The target is a MerR family transcriptional regulator from Bacteroidota, possibly a single domain of it: MQDLISQDECCVQYNIESSFIQALGEYGLLEITTVAETTYVHAEQLHELEKFIRLHYDLNINMEGIDAIAHLLSKVQNLQQKNNYLRRRLLVLGDDEDIV

The starting nanobody, numbered sequentially along its chain: QVQLQESGGGLVQAGGSLRLSCKASGITDGIDSITWYRQAPGKERELVALITGSGFTFTVDSVKGRFTISRDNVQNTVYLEMNNLKPEDTAVYYCNAARGFFSESYWGQGTQVTVSS

The two are predicted to dock like this:
Amino acid sequence: MQDLISQDECCVQYNIESSFIQALGEYGLLEITTVAETTYVHAEQLHELEKFIRLHYDLNINMEGIDAIAHLLSKVQNLQQKNNYLRRRLLVLGDDEDIV
Amino acid sequence: QVQLQESGGGLVQAGGSLRLSCKASGITDGIDSITWYRQAPGKERELVALITGSGFTFTVDSVKGRFTISRDNVQNTVYLEMNNLKPEDTAVYYCNAARGFFSESYWGQGTQVTVSS
Repeated sequence: MQDLISQDECCVQYNIESSFIQALGEYGLLEITTVAETTYVHAEQLHELEKFIRLHYDLNINMEGIDAIAHLLSKVQNLQQKNNYLRRRLLVLGDDEDIV
Repeated sequence: QVQLQESGGGLVQAGGSLRLSCKASGITDGIDSITWYRQAPGKERELVALITGSGFTFTVDSVKGRFTISRDNVQNTVYLEMNNLKPEDTAVYYCNAARGFFSESYWGQGTQVTVSS
């Protein structure tokens, strides 16, 4: 059984519109699943949903803005991972060098 | 760095109860959610329950009504109360912490729960 929570429960719990969850799904920001005409969110993404809720409802950022923010954060995370990899590689290589 | 320490596992007879603890230490800023997973021998790891930064809880159907997740923010500890334990609950239980926007997650070492029939 997948770890699913209904869209309706999310809307009640967070006091949000179902159209917002649908929009997140359409932008590919949230994985949604439909079974027997009921729409579900994956429970492991609830912490991400809570962040999108803050962006939209607390900061008045529209869907296009949320999509841009998510894209930029993904780029930052990828660059941080590459930076960490390169630093580890430099530590390995630098262990053998005493060059000013 | 976040470090997670599970405790509270052990051997218990069917119908018994245990409380697992997941204590977070080190740099814990921005931890948004704690999730309990379990892995039985020869099976894939599965989600059991989670609690989010807002305090929302989710529990999978197979343990709903028997397991309860809660958080003590003063002690940076998340609890899994397991009641009416069954032999199929036997597994190594792991906690996992998610941090920040789109961040990496962190795992504890696991604690063994064994339920005898």

Every structure and outcome here is a computed prediction, not a laboratory measurement.

The first design changes the binder's leucine 50 to histidine in CDR2 and phenylalanine 101 to aspartate in CDR3. The leucine touches the target's Ala43, the phenylalanine its Lys51 and Leu73. Predicted binding is weaker than at the start. The pose shifts, and although the histidine hydrogen-bonds to the target's Glu50, the aspartate finds no lasting partner. Losing a greasy ring may contribute.

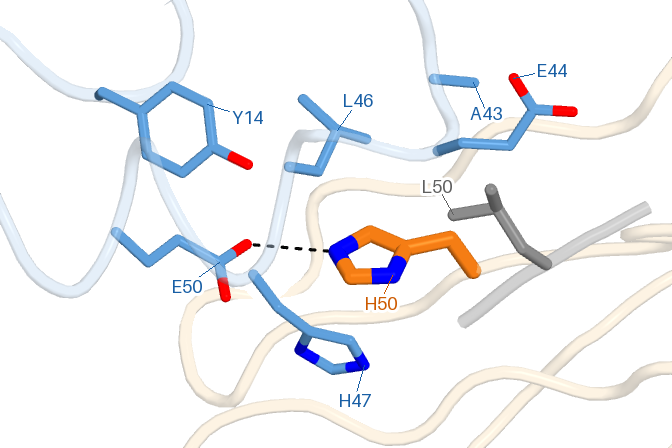
Leucine 50 to histidine near the target's Ala43, Leu46 and Glu50, with the old side chain gray, the new one orange and target residues blue. In every panel, a dashed line is a polar contact in that particular model; a bond that most other predictions lack is treated as absent in the text.

In CDR2, a lone swap takes phenylalanine 56 to arginine, replacing a ring that rests on the target's Ile5, Gln13 and Leu46. The design ranks far lower, with no reliable placement on the target. A flexible, charged chain probably suits this largely nonpolar patch poorly.

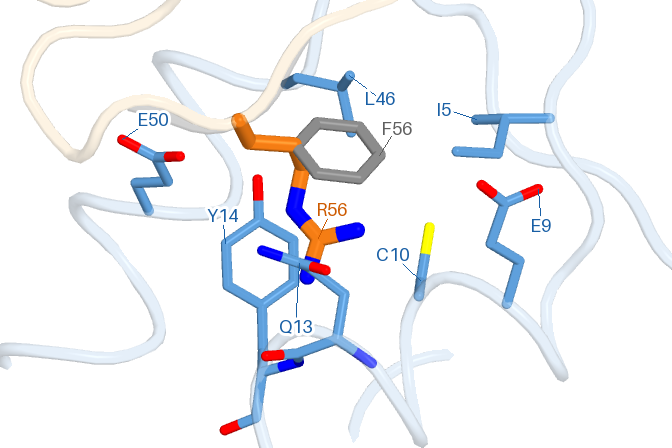
Phenylalanine 56 to arginine, overlaid on the earlier pose beside the target's Ile5, Gln13 and Leu46.

Serine 33 to asparagine in CDR1 comes with glycine 100 to tyrosine in CDR3. The serine lies against the target's His47, and the glycine grazes its Lys51. This pair is predicted to bind much worse, and its position is uncertain. Either larger residue might crowd the interface.

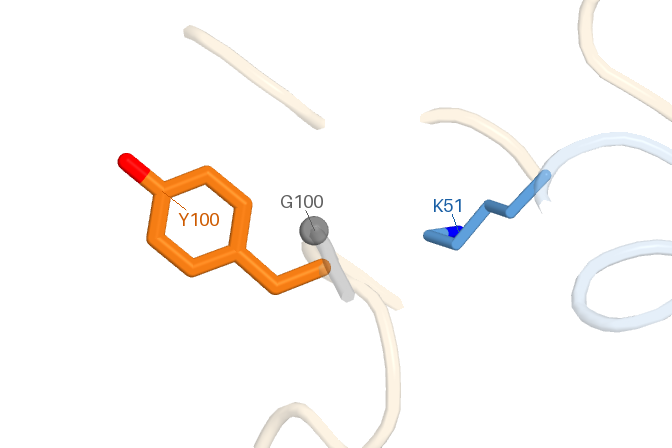
Glycine 100 to tyrosine, overlaid on the earlier pose near the target's Lys51.

Two CDR2 neighbors change together, glycine 53 to serine and serine 54 to tyrosine. The glycine only brushes the target's Glu50, while Ser54 hydrogen-bonds to it through both backbone and side chain. The design scores level with the start, which remains the current lead. The tyrosine keeps the backbone bond and meets the target's Tyr14 and Arg54, while the new serine bonds to Glu50, perhaps replacing the lost hydroxyl.

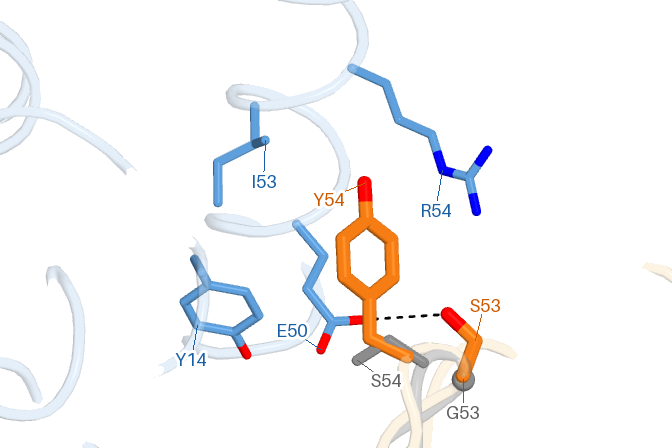
Glycine 53 to serine and serine 54 to tyrosine, with the target's Tyr14, Glu50 and Arg54.

CDR3 next receives arginine 99 to isoleucine and glutamate 104 to leucine. Neither original residue holds a steady contact with the target. The swaps are expected to enhance affinity, and this design becomes the current lead. Leu104 settles against the target's Gln77, and the binder's Phe101 and Ser103 gain hydrogen bonds to target Lys51. Ile99 stays out of contact. Trading two charges for nonpolar groups may seat the loop better, though neither swap can be credited alone.

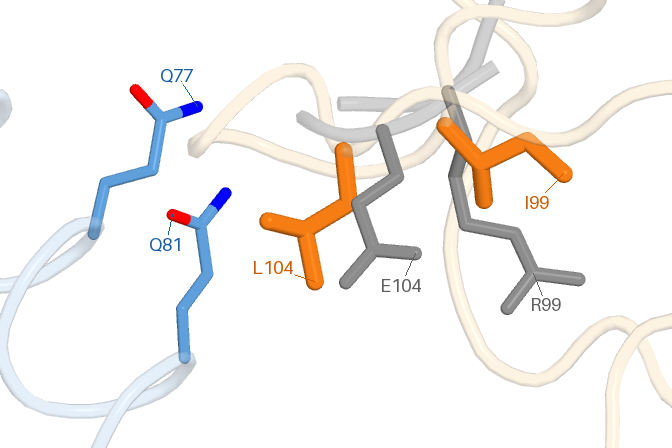
Arginine 99 to isoleucine and glutamate 104 to leucine, with the target's Gln77 and Gln81.

Back in CDR2, the swaps are threonine 52 to histidine and phenylalanine 58 to isoleucine. The threonine touches the target's Leu46 and hydrogen-bonds to its Glu50; the ring covers its Asp3, Ile5 and Ala43. Predicted binding is far weaker, and no convincing pose emerges. Losing a compact hydroxyl, a broad flat surface or both could be responsible.

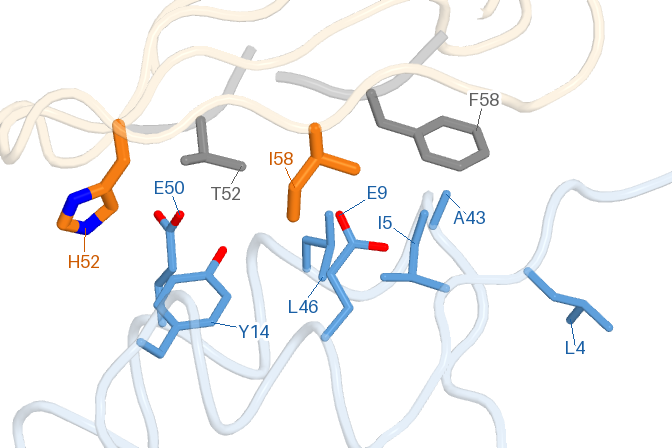
Threonine 52 to histidine and phenylalanine 58 to isoleucine, with the target's Ile5, Ala43, Leu46 and Glu50.

Another design combines glycine 100 to glutamate with phenylalanine 101 to methionine. The glycine skims the target's Lys51, while the phenylalanine bonds to that lysine through its backbone and presses on both it and Leu73. The result scores below the current lead. Glu100 forms no salt bridge, and Met101 gives up the backbone bond and the target's Leu73. A slender chain may fill this space less well than a ring.

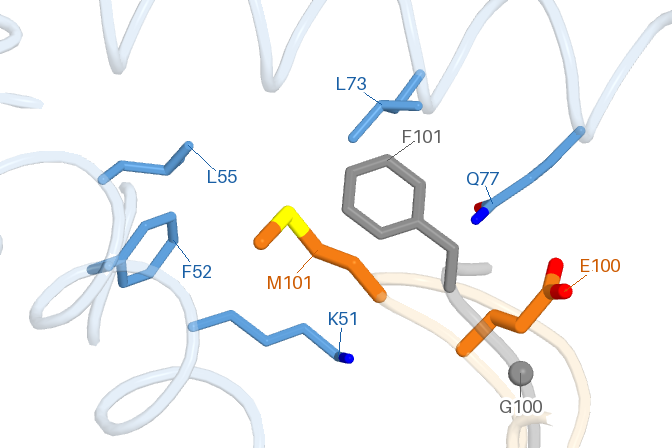
Glycine 100 to glutamate and phenylalanine 101 to methionine, the old binder overlaid on the new pose, near the target's Lys51 and Leu73.

Phenylalanine 102 to valine alters a CDR3 residue that leans on the target's Leu73 and Val76 and makes a backbone hydrogen bond to its Gln77. The design is predicted to bind better and takes over as the current lead. Valine retains the bond and nestles against Val76 and Gln77, while the binder's Ser103 gains bonds to target His47 and Glu48. The smaller, branched side chain plausibly lets the loop fit more snugly.

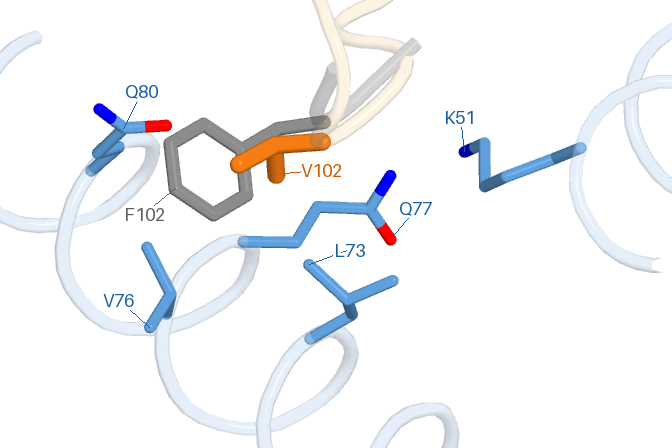
Phenylalanine 102 to valine beside the target's Leu73, Val76 and Gln77.

Serine 54 to glutamine is then paired with valine 102 to histidine. The serine bonds to the target's Glu50, and the valine sits on its Val76 and Gln77. Together the swaps are expected to reduce affinity. Both backbone bonds survive and the histidine reaches the target's Gln80, but the side-chain bond to Glu50 disappears. That loss, or the return of a ring at 102, may explain the decline.

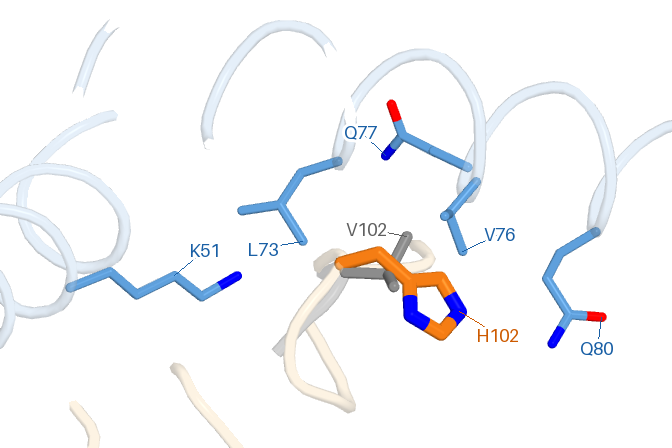
Valine 102 to histidine beside the target's Val76, Gln77 and Gln80.

Serine 33 to alanine removes a hydroxyl from a residue adjoining the target's His47. Predicted binding is essentially unchanged, and the current lead stays. Alanine makes the same contact, so the hydroxyl appears dispensable.

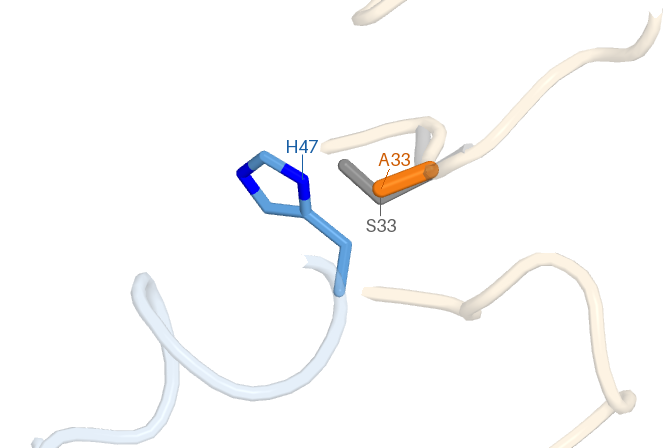
Serine 33 to alanine next to the target's His47.

Toward the end of CDR3 come leucine 104 to isoleucine and tyrosine 106 to glycine. The leucine lies along the target's Gln77, Gln80 and Gln81, whereas the tyrosine hardly reaches its Asn84. The design ranks lower. Neither replacement stays in contact with the target. Isoleucine branches closer to the backbone and may lack leucine's reach, while glycine may loosen the loop.

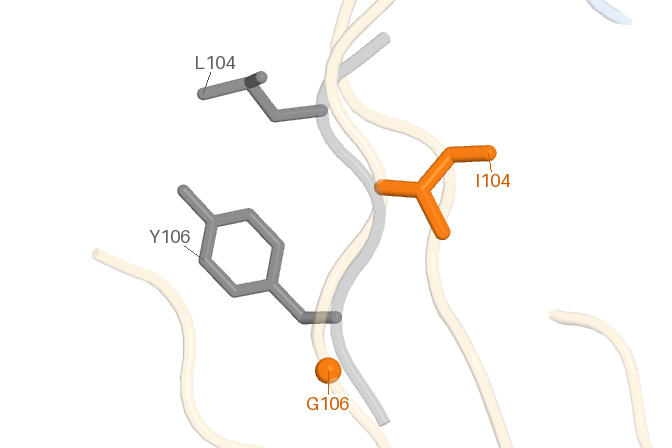
Leucine 104 to isoleucine and tyrosine 106 to glycine, with the old binder overlaid on the new pose.

The following design carries aspartate 32 to asparagine in CDR1 and valine 102 to isoleucine. The aspartate touches the target's His47 and forms a salt bridge with its Lys51; the valine contacts its Val76 and Gln77. The pair ranks alongside the current lead and is not kept. Isoleucine reproduces valine's contacts, while asparagine loses the bridge. Either that bridge matters little, or new packing by the binder's Ala98 and Phe101 compensates.

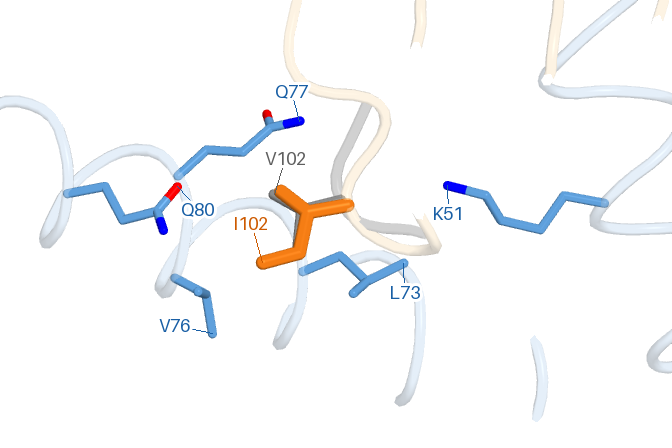
Valine 102 to isoleucine beside the target's Val76 and Gln77.

Tyrosine 106 to serine, made alone, replaces the ring that glances off the target's Asn84. This design is predicted to bind worse. Serine makes no steady contact, and the binder's Ser33, Leu47 and Thr52 each lose some packing. The tyrosine's own faint contact hardly explains this; it may instead support the shape of CDR3, which would also fit the glycine result.

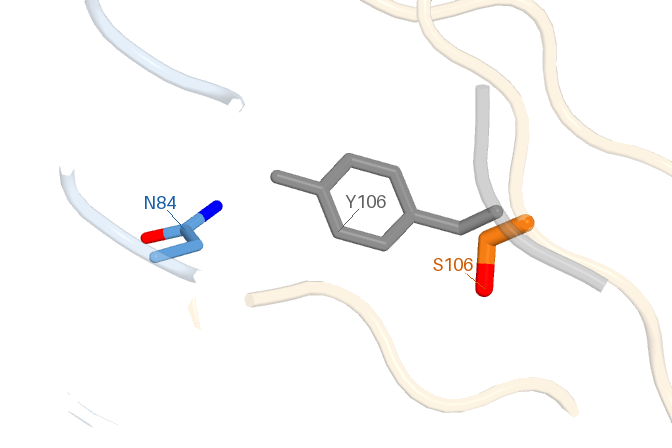
Tyrosine 106 to serine near the target's Asn84.

Aspartate 32 to glutamate is joined by alanine 98 to isoleucine in CDR3. The aspartate pairs with the target's Lys51 and touches its His47, which the alanine only just reaches. Predicted binding is stronger, making this the current lead. Glu32 now forms a salt bridge with the target's Arg54 and a hydrogen bond to His47, while Ile98 rests against that histidine. Longer reach, fuller packing or both apparently outweigh the bonds that the binder's Ser103 loses to target His47 and Glu48.

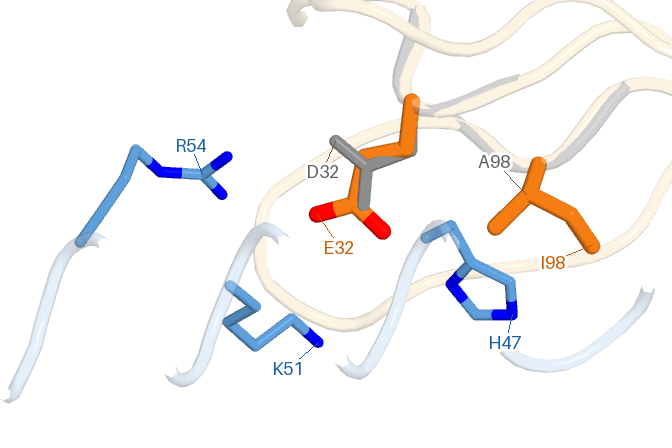
Aspartate 32 to glutamate and alanine 98 to isoleucine, with the target's His47, Lys51 and Arg54.

Phenylalanine 101 to tryptophan enlarges a ring now surrounded by the target's Lys51, Leu55, Ile69 and Leu73. The design scores about the same, leaving the current lead in place. Tryptophan keeps the backbone bond to Lys51 and trades Ile69 for the target's Arg54. The site seems to accept a larger aromatic without rewarding it.

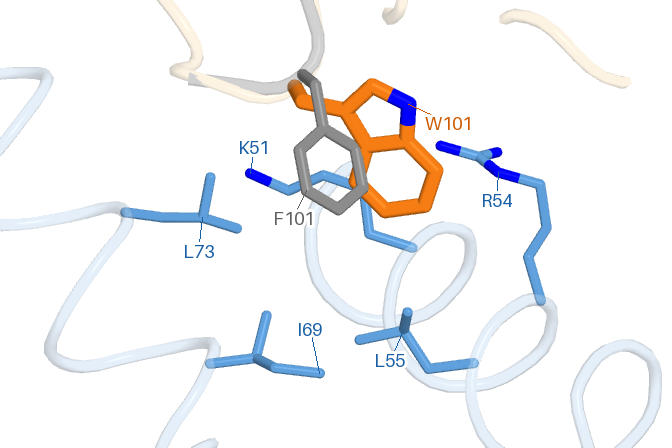
Phenylalanine 101 to tryptophan among the target's Lys51, Arg54, Leu55, Ile69 and Leu73.

Within CDR1, glycine 30 to serine accompanies serine 33 to alanine. The glycine has no regular partner, and the serine now merely grazes the target's His47. No clear change in affinity is expected, and the swaps are not adopted. The replacements are equally uninvolved, suggesting that these positions contribute little directly.

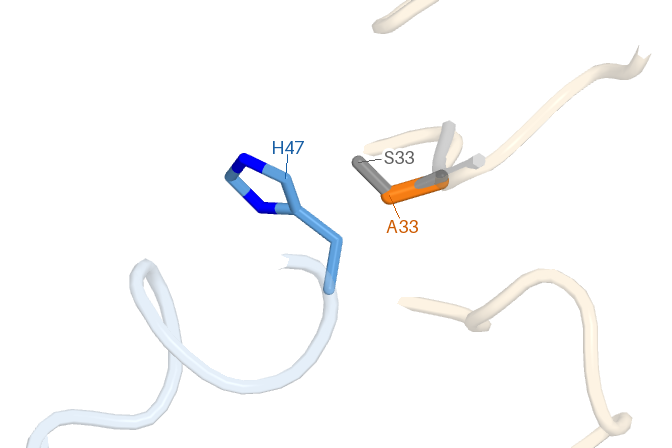
Serine 33 to alanine near the target's His47.

Leucine 50 to phenylalanine is made with phenylalanine 101 to tyrosine. The leucine meets the target's Ala43, and the phenylalanine fills the site lined by its Leu55, Ile69 and Leu73. The design scores far below the current lead. Phe50 adds contact with the target's Leu46, but the binder's framework Tyr37 loses its hold on target Glu44, and Tyr101 lets go of Leu55 and Ile69. Crowding at 50 and a hydroxyl in greasy surroundings are both plausible causes.

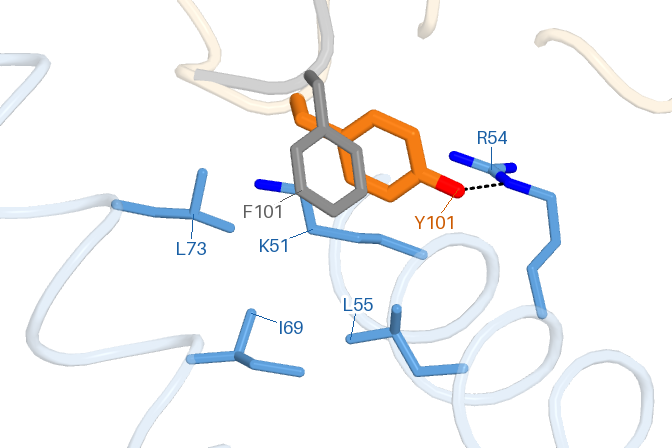
Phenylalanine 101 to tyrosine among the target's Lys51, Leu55, Ile69 and Leu73.

Phenylalanine 58 to glutamate replaces the CDR2 ring spanning the target's Asp3, Leu4, Ile5 and Ala43. The swap is expected to reduce affinity. Of those partners only Ile5 remains, and the new carboxylate lies near the target's Glu9. Lost packing and repulsion between like charges probably both count.

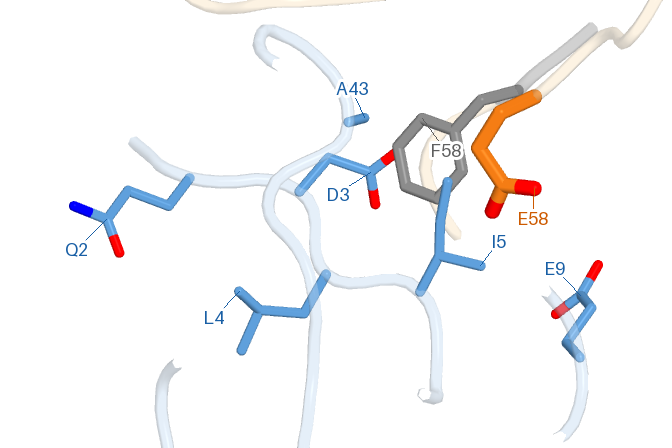
Phenylalanine 58 to glutamate beside the target's Asp3, Leu4, Ile5, Glu9 and Ala43.

The best design overall carries aspartate 32 to glutamate, alanine 98 to isoleucine, arginine 99 to isoleucine, phenylalanine 102 to valine and glutamate 104 to leucine. It is predicted to bind far better than the start, with a confidently modelled interface.

Its sequence: QVQLQESGGGLVQAGGSLRLSCKASGITDGIESITWYRQAPGKERELVALITGSGFTFTVDSVKGRFTISRDNVQNTVYLEMNNLKPEDTAVYYCNAIIGFVSLSYWGQGTQVTVSS

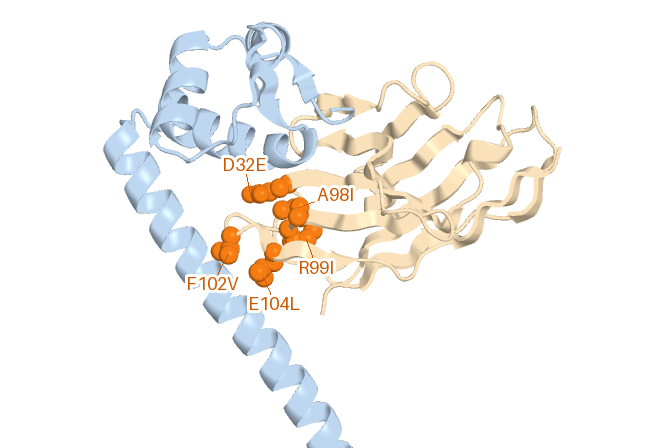
The final complex, with the target pale blue, the binder pale orange and the changed side chains as orange spheres.

The predictions favor a binder that keeps its framework and CDR2 anchors: aromatic rings at 56 and 58 over the patch around the target's Ile5, leucine at 50 against its Ala43, the hydroxyls of Thr52 and Ser54 for its Glu50, and Tyr37 for its Glu44. In CDR3 they favor phenylalanine or tryptophan at 101 by the target's Leu55 and Leu73, a compact branched residue at 102 by its Val76, leucine at 104 along its Gln77, and tyrosine retained at 106. Glutamate at 32 and isoleucine at 98 work as a pair around the target's His47 and Arg54.

The predictions disfavor charge in place of the rings at 56 and 58, phenylalanine at 102 and a small residue at 106. Rings at 50 or 52, replacements for Gly100, and aspartate, methionine or tyrosine at 101 also warrant caution, although each was tried only alongside another swap.